The target was a bacterial bAvd-like domain-containing protein.

Target sequence: MDEEVEVAAGAVLTGFQLALEFQQAVGERELEARMAALRKADFALSRLRLYLRLAHQWRWLNTGQYEHVSGLVAEIGRLLGGWLKQTAK

Starting binder sequence: SEEDEIKARLKIRASKAAFSIYDSIADNIPEGDDEAKKALKKLIKKAKKELKKKIKKSIKKSKGKTKVQKKINKELKKLL

A model of the two together, with the target as the first chain:
Amino acid sequence: MDEEVEVAAGAVLTGFQLALEFQQAVGERELEARMAALRKADFALSRLRLYLRLAHQWRWLNTGQYEHVSGLVAEIGRLLGGWLKQTAK
Amino acid sequence: SEEDEIKARLKIRASKAAFSIYDSIADNIPEGDDEAKKALKKLIKKAKKELKKKIKKSIKKSKGKTKVQKKINKELKKLL
């Protein structure tokens, strides 16, 4: 598979993973299981940032599209960081 | 509660980001029918369908709960 297509596929799959992990974390009432889901979401978020940068470089995202999604990712990062700190208390 | 607000925002925004990625990448696939591009179109279609299914399930499961949950479902429905 071409490297450029693999980047696009990576972005699609990692975006799906991120949504899935938050769906699990939101529904999880047990602290330890919730923390595990949140850590998986954090990992997916880090991978997604990389894939989005690469996708933009390969023109799978134009600048406006990249800025829009990056804004959402940044907001998710801030909320996740806050929830991780609150949950650890 | 504060935690409920964070949960709501994360759920909505993560789904929104995923759909934005799907629509944006699909919009930029060059014309042509090579096997790699066909596979990518198929992956996007499947990912989008599966995420919509999961959101519909989440809405059905949470229907009639709290005022916060009703607001969440309203926002999630906009993505369908």

All structures were modeled, so every effect on binding described here is a prediction rather than a measurement.

The binder with Glu3 to Asp, Lys11 to Ile and Ile25 to Val, all in its first helix, was predicted to underperform the starting design, which remained the running best. The shorter Asp3 reached the target's Gln86 but lost a salt bridge to Arg34 and a hydrogen bond to Trp83. Val25 kept the target's Trp60 but not Ala8. These losses may have outweighed Ile11's added contact with the target's Phe22.

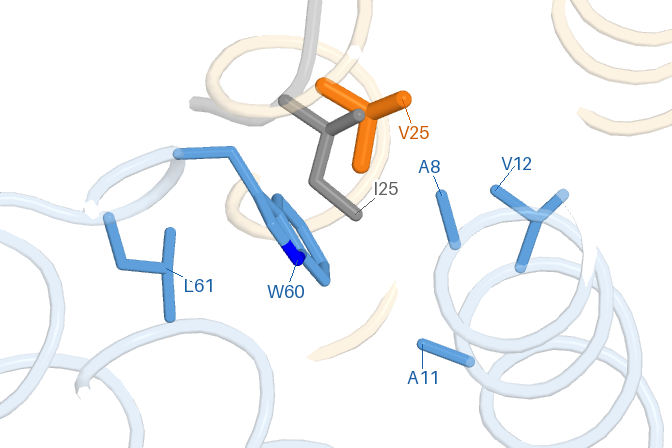
Ile25 to Val, with the old side chain gray, the new one orange, and target residues including Ala8 and Trp60 blue. In every panel, a dashed line is a polar contact in that particular model; the text follows the consensus of the predictions, so the two can differ.

There was reason to expect that Arg13 to Tyr, Tyr22 to Met and Leu40 to Thr made binding much weaker. Tyr13 could not keep arginine's salt bridge to the target's Glu75, and Met22 lost a hydrogen bond to the target's Phe16 backbone. In the second helix, Leu40 had nestled among the target's Val5, Ala8, Ala9 and Trp60, a nonpolar patch that the small, polar threonine largely vacated.

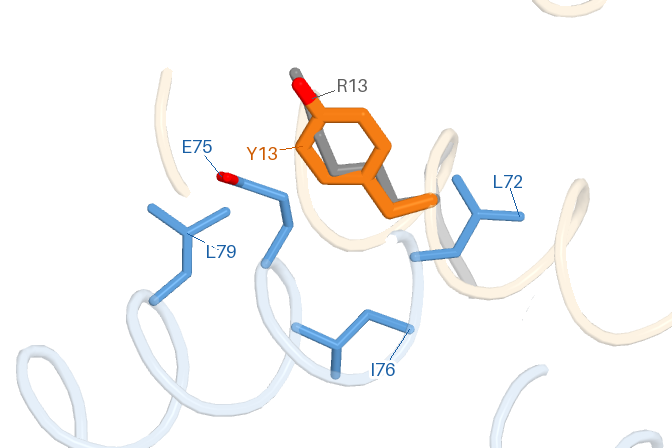
Arg13 to Tyr beside the target's Glu75, Ile76 and Leu79.

In the variant with Ile21 to Trp, Leu40 to Asn and Ala47 to Met, predicted recognition of the target was far poorer. Trp21 retained isoleucine's partners, the target's Ala11, Leu48, Leu52 and Val69, and added Tyr51, while Met47 in the second helix reached Leu13 and Phe16. Asn40, however, only brushed the patch that leucine had covered. Exposure of that patch, or crowding by tryptophan, could have been responsible.

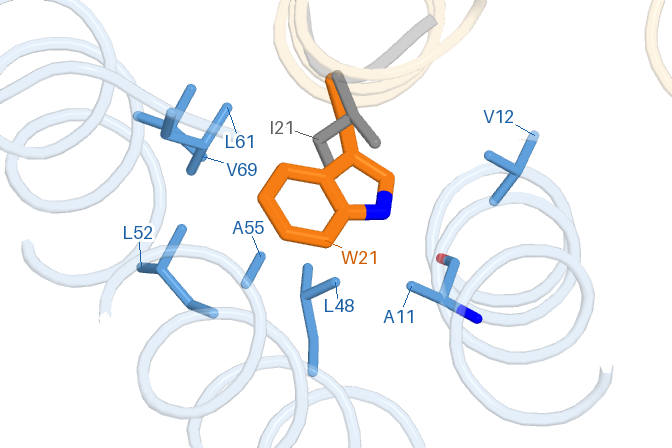
Ile21 to Trp among the target's Ala11, Leu48, Leu52 and Val69.

The binder with Leu40 to Phe and Ile44 to Glu was predicted to underperform the running best. Phe40 traded the target's Val5 and Trp60 for Val12, which Ile44 had previously covered from the second helix. Glu44 found no lasting partner, plausibly because a carboxylate suited this hydrophobic surface poorly.

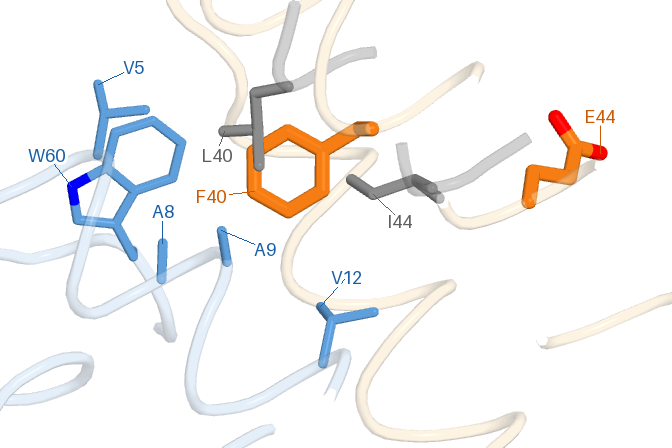
Leu40 to Phe and Ile44 to Glu near the target's Val5, Ala9, Val12 and Trp60.

There was reason to expect that Ile21 to Met with Leu40 to Asn made binding much weaker. The binder could not be placed reliably, leaving the new contacts unknown. Methionine preserved the nonpolar character of position 21, so the polar asparagine was the likelier cause.

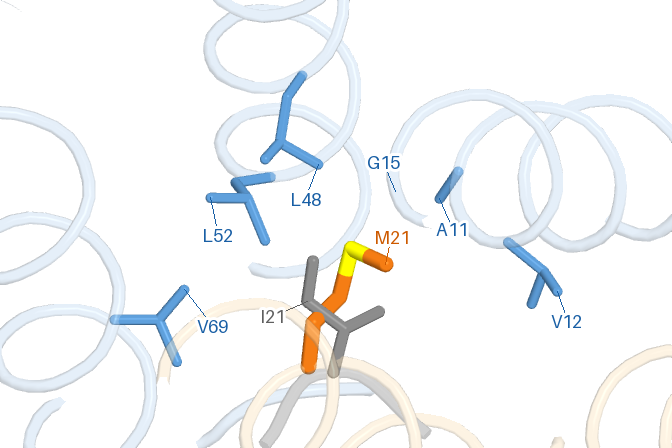
Ile21 to Met with the target's Ala11, Leu48, Leu52 and Val69.

In the variant with Arg13 to Asn and Ser15 to Met, both in the first helix, predicted recognition was poorer. Asn13 replaced the salt bridge to the target's Glu75 with a hydrogen bond and still touched Ile76, while Met15 leaned on Ala19, which serine had only grazed. Asparagine may have offered too little, having neither a charge for Glu75 nor much nonpolar surface for Ile76.

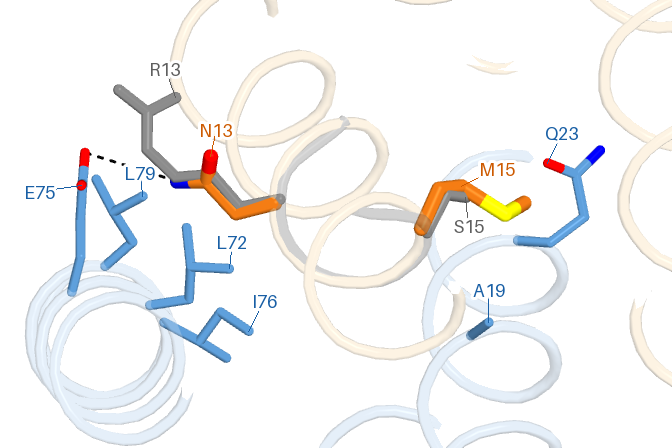
Arg13 to Asn and Ser15 to Met near the target's Ala19, Glu75 and Ile76.

The binder with Leu10 to Val and Ile44 to Tyr was predicted to fall far short of the running best. From the first helix, Leu10 had reached into a cluster formed by the target's Phe22, Ile76, Leu79, Leu80 and Trp83. The shorter valine lost Ile76 and Leu80, probably leaving it underfilled. Tyr44 meanwhile abandoned the target's Val12 for Phe16.

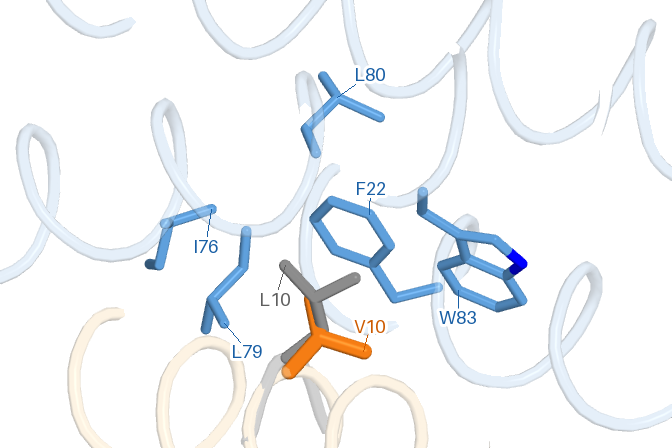
Leu10 to Val within the target's Phe22, Ile76, Leu79, Leu80 and Trp83.

There was reason to expect that Lys7 to Phe, Ile21 to Met and Glu50 to Arg made binding neither stronger nor weaker, and they were not retained. Phe7 removed a positive charge near the target's Arg34 and added contact with Leu38, although the binder's Glu3 and Leu10 lost interactions with Trp83. Arg50 lay against the target's Phe16 as glutamate had. Met21 kept all of isoleucine's partners, which pointed further to Asn40 as the liability in their earlier pairing.

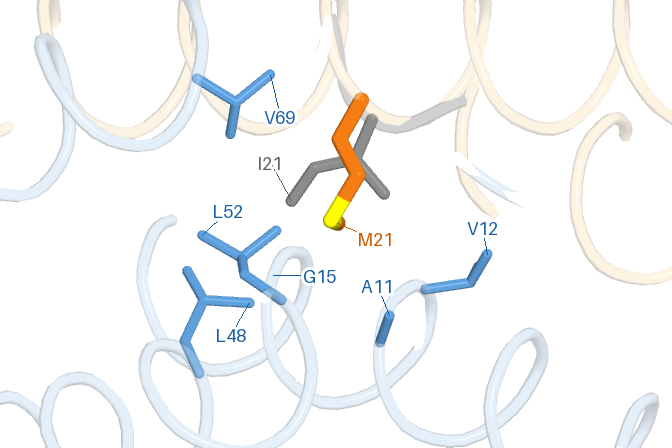
Ile21 to Met facing the target's Ala11, Leu48, Leu52 and Val69.

In the variant with Arg13 to Leu and Ala36 to Ser, predicted recognition was better, and this design became the running best. Leu13 rested against the target's Glu75 and Ile76, while the binder's Arg9, a turn away, took over the salt bridge to Glu75. The helix may thus have gained a better hydrophobic fit without sacrificing the charge pair. Ser36, in the second helix, touched the target's Val5 as alanine had.

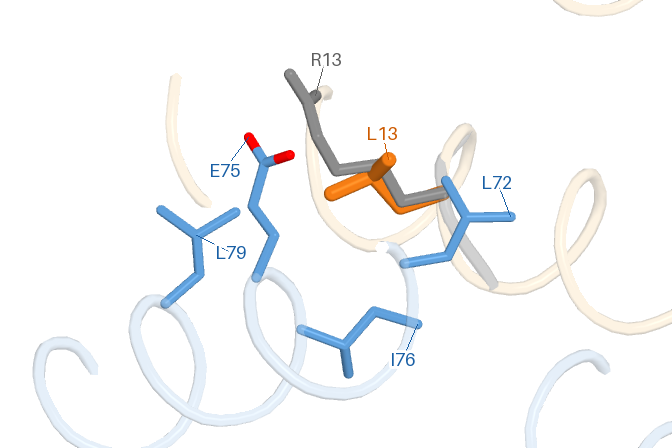
Arg13 to Leu beside the target's Leu72, Glu75 and Ile76.

The binder with Tyr22 to Lys, Ser24 to Gly and Ser36 back to Ala was predicted to underperform the new running best. Lys22 scarcely reached the target's Val12 and lost tyrosine's hydrogen bond to the Phe16 backbone. Gly24 gave up most of the contact with the target's Gln65 and may have loosened the first helix. Ala36 still met the target's Val5.

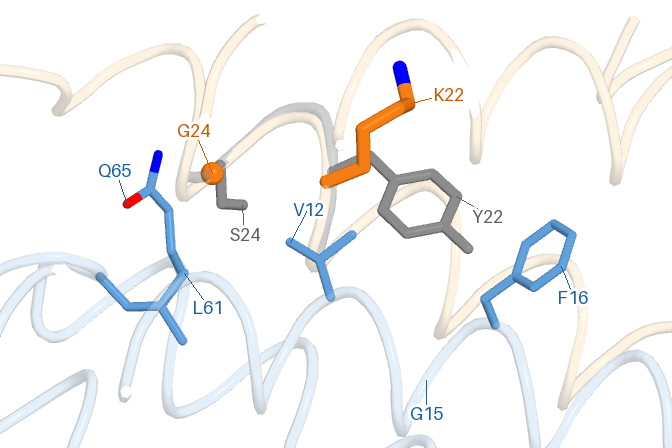
Tyr22 to Lys and Ser24 to Gly near the target's Val12, Phe16 and Gln65.

There was reason to expect that Ala14 to Glu and Lys16 to Leu made binding much weaker. Ala14, midway along the first helix, had been tucked against the target's Leu18, Ala19 and Phe22. Glutamate lost Leu18 and brought bulk and charge into this nonpolar space, a cost that Leu16's closer contact with the target's Leu72 apparently could not offset.

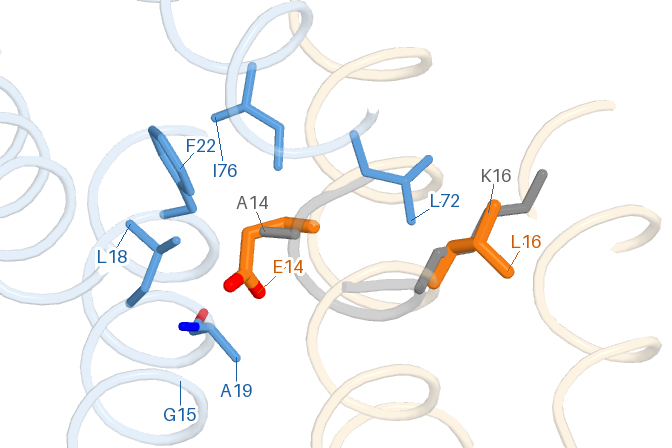
Ala14 to Glu and Lys16 to Leu with the target's Leu18, Ala19, Phe22 and Leu72.

In the variant with Leu13 to His, Ala14 to Gln and Ser15 to Ala, predicted recognition was far poorer, and no dependable arrangement of the complex emerged. Histidine replaced the leucine beside the target's Ile76, and Ala15 could not keep serine's hydrogen bond to Gln23. Glutamine is uncharged but about as large as glutamate, hinting that size itself mattered at position 14.

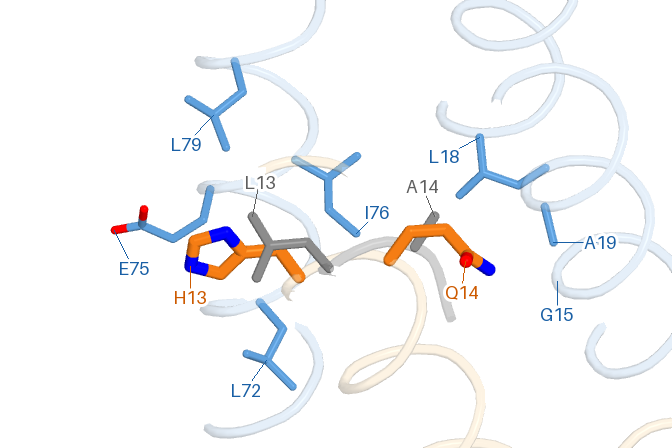
Leu13 to His and Ala14 to Gln near the target's Leu18, Ala19, Glu75 and Ile76.

The binder with Leu10 to Ala, Leu13 to Lys and Ala17 to Arg was predicted to underperform the running best by a wide margin. Its placement was uncertain, but the substitutions removed both leucines facing the target's Ile76 and put a long, charged side chain where alanine had met Leu72. Much of this hydrophobic face of the helix was presumably lost.

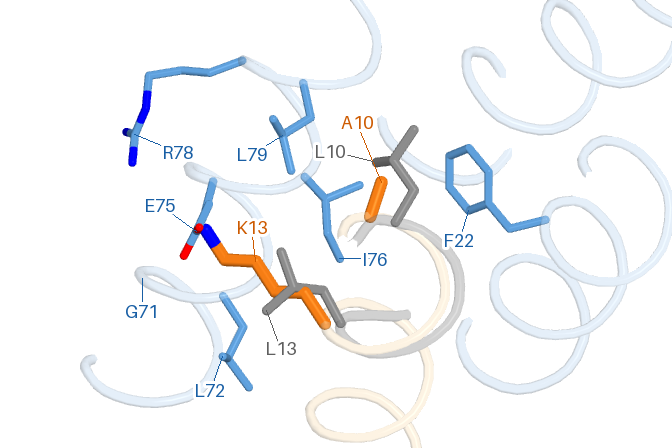
Leu10 to Ala and Leu13 to Lys, laid onto the earlier design's pose, with the target's Phe22, Glu75, Ile76 and Leu79.

There was reason to expect that Ile21 to Tyr and Ile29 to Trp made binding much weaker. Ile29, in the loop after the first helix, had lain against the target's Trp60. The model gave no trustworthy complex, but the outcome echoed that of the Trp21 design and suggested that the pocket around the target's Leu48 and Leu52 disfavored large rings.

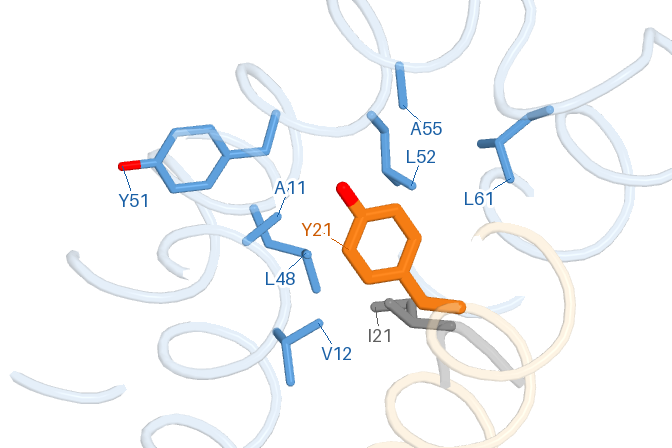
Ile21 to Tyr among the target's Ala11, Leu48, Tyr51 and Leu52.

In the variant with Ala17 to Arg and Ser20 to Lys, predicted recognition was far poorer, again without a reliable binding mode. The original small residues had sat near the target's Leu72, His68 and Val69. Long, positively charged replacements may have kept the helices from approaching closely.

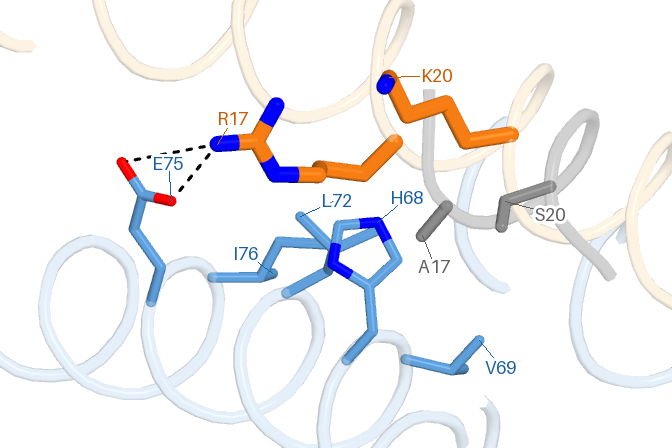
Ala17 to Arg and Ser20 to Lys opposite the target's His68, Val69 and Leu72.

The binder with Ala14 to Ser, Lys37 to His and Val68 to Ile was predicted to outbind the running best, and replaced it. Ser14 lost the target's Leu18 but stayed against Ala19 and Phe22, consistent with a site that accepts small residues. His37, in the second helix, reached the target's Val5, whereas lysine had held no steady contact. Position 68, in the third helix, engaged the target neither before nor after. The binder's Ala18 and Phe19 also gained contact with the target's Phe16, but no single substitution could be credited.

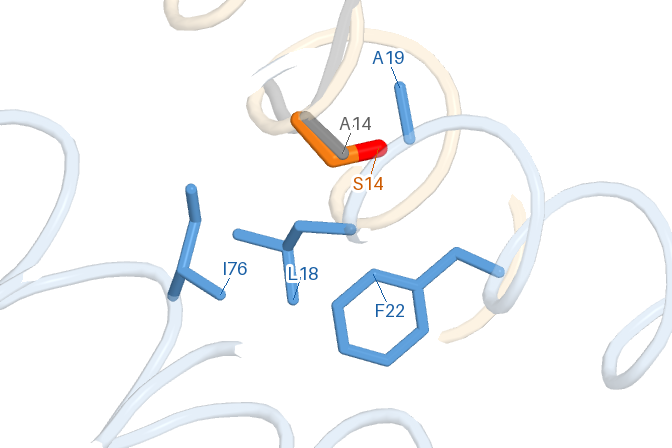
Ala14 to Ser with the target's Leu18, Ala19 and Phe22.

There was reason to expect that Lys7 to Ala, Lys11 to Gln and Lys54 to Val left binding essentially unchanged, and they were not retained. Each replacement kept its lysine's target partners: Val26 and Trp83 for Ala7, Gln23 and Val26 for Gln11, and Leu20 and Gln23 for Val54 in the second helix. The lysine charges therefore seemed dispensable.

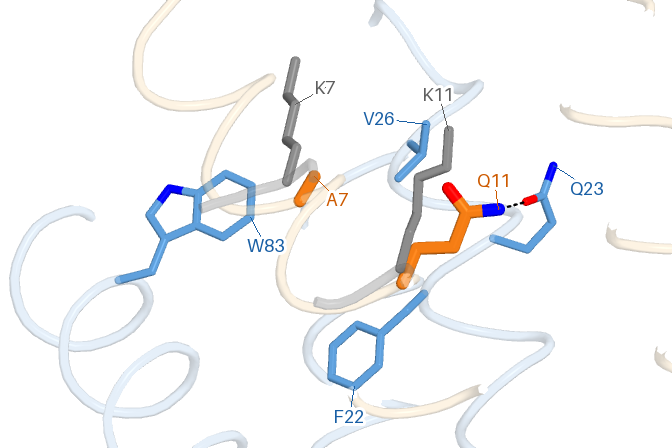
Lys7 to Ala and Lys11 to Gln beside the target's Gln23, Val26 and Trp83.

In the variant with Ile6 to Arg, Lys11 to Gln and Ser24 to Ala, predicted recognition was intact but no better, so the running best stood. Arg6, near the start of the first helix, kept the target's Trp83 and exchanged Leu79 for a hydrogen bond to Gln86, perhaps an even trade. Gln11 and Ala24 preserved their predecessors' contacts.

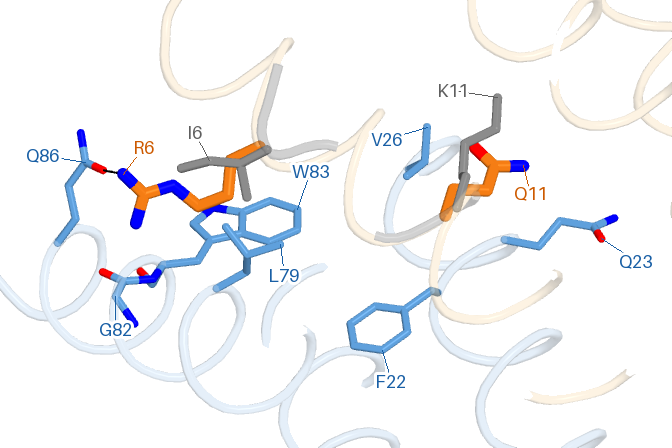
Ile6 to Arg and Lys11 to Gln near the target's Gln23, Leu79, Trp83 and Gln86.

The best design overall carried Arg13 to Leu, Ala14 to Ser, Ala36 to Ser, Lys37 to His and Val68 to Ile. It was predicted to bind better than the starting design, through a confidently modeled interface.

Final binder sequence: SEEDEIKARLKILSSKAAFSIYDSIADNIPEGDDESHKALKKLIKKAKKELKKKIKKSIKKSKGKTKIQKKINKELKKLL

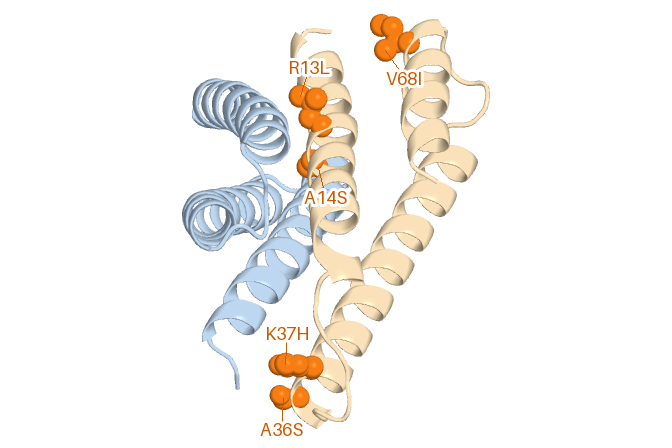
The final complex, with the target pale blue, the binder pale orange, and side chains that differ from the start as orange spheres.

Although substitutions were always tested in combination, the predictions favored a consistent pattern of aliphatic anchors and small residues along the binder's first helix. They favored Leu10 in the target's cluster around Phe22 and Trp83, Leu13 against Ile76 with Arg9 pairing to Glu75, and isoleucine or methionine at position 21 against Leu48, Leu52 and Val69. Between these anchors, the preference was for alanine or serine at binder positions 14, 17 and 20. The binder's Tyr22, Ile25, Leu40 and Ile44 covered the target's nonpolar stretch from Ala8 to Phe16, and every design that replaced one of them fared worse. Binder positions 6, 7, 11, 50 and 54 appeared more forgiving. The changes to avoid, on these predictions, were shortening Leu10, placing long side chains at 14 or 17, introducing aromatic rings at 21, and putting polar residues at 40 or 44.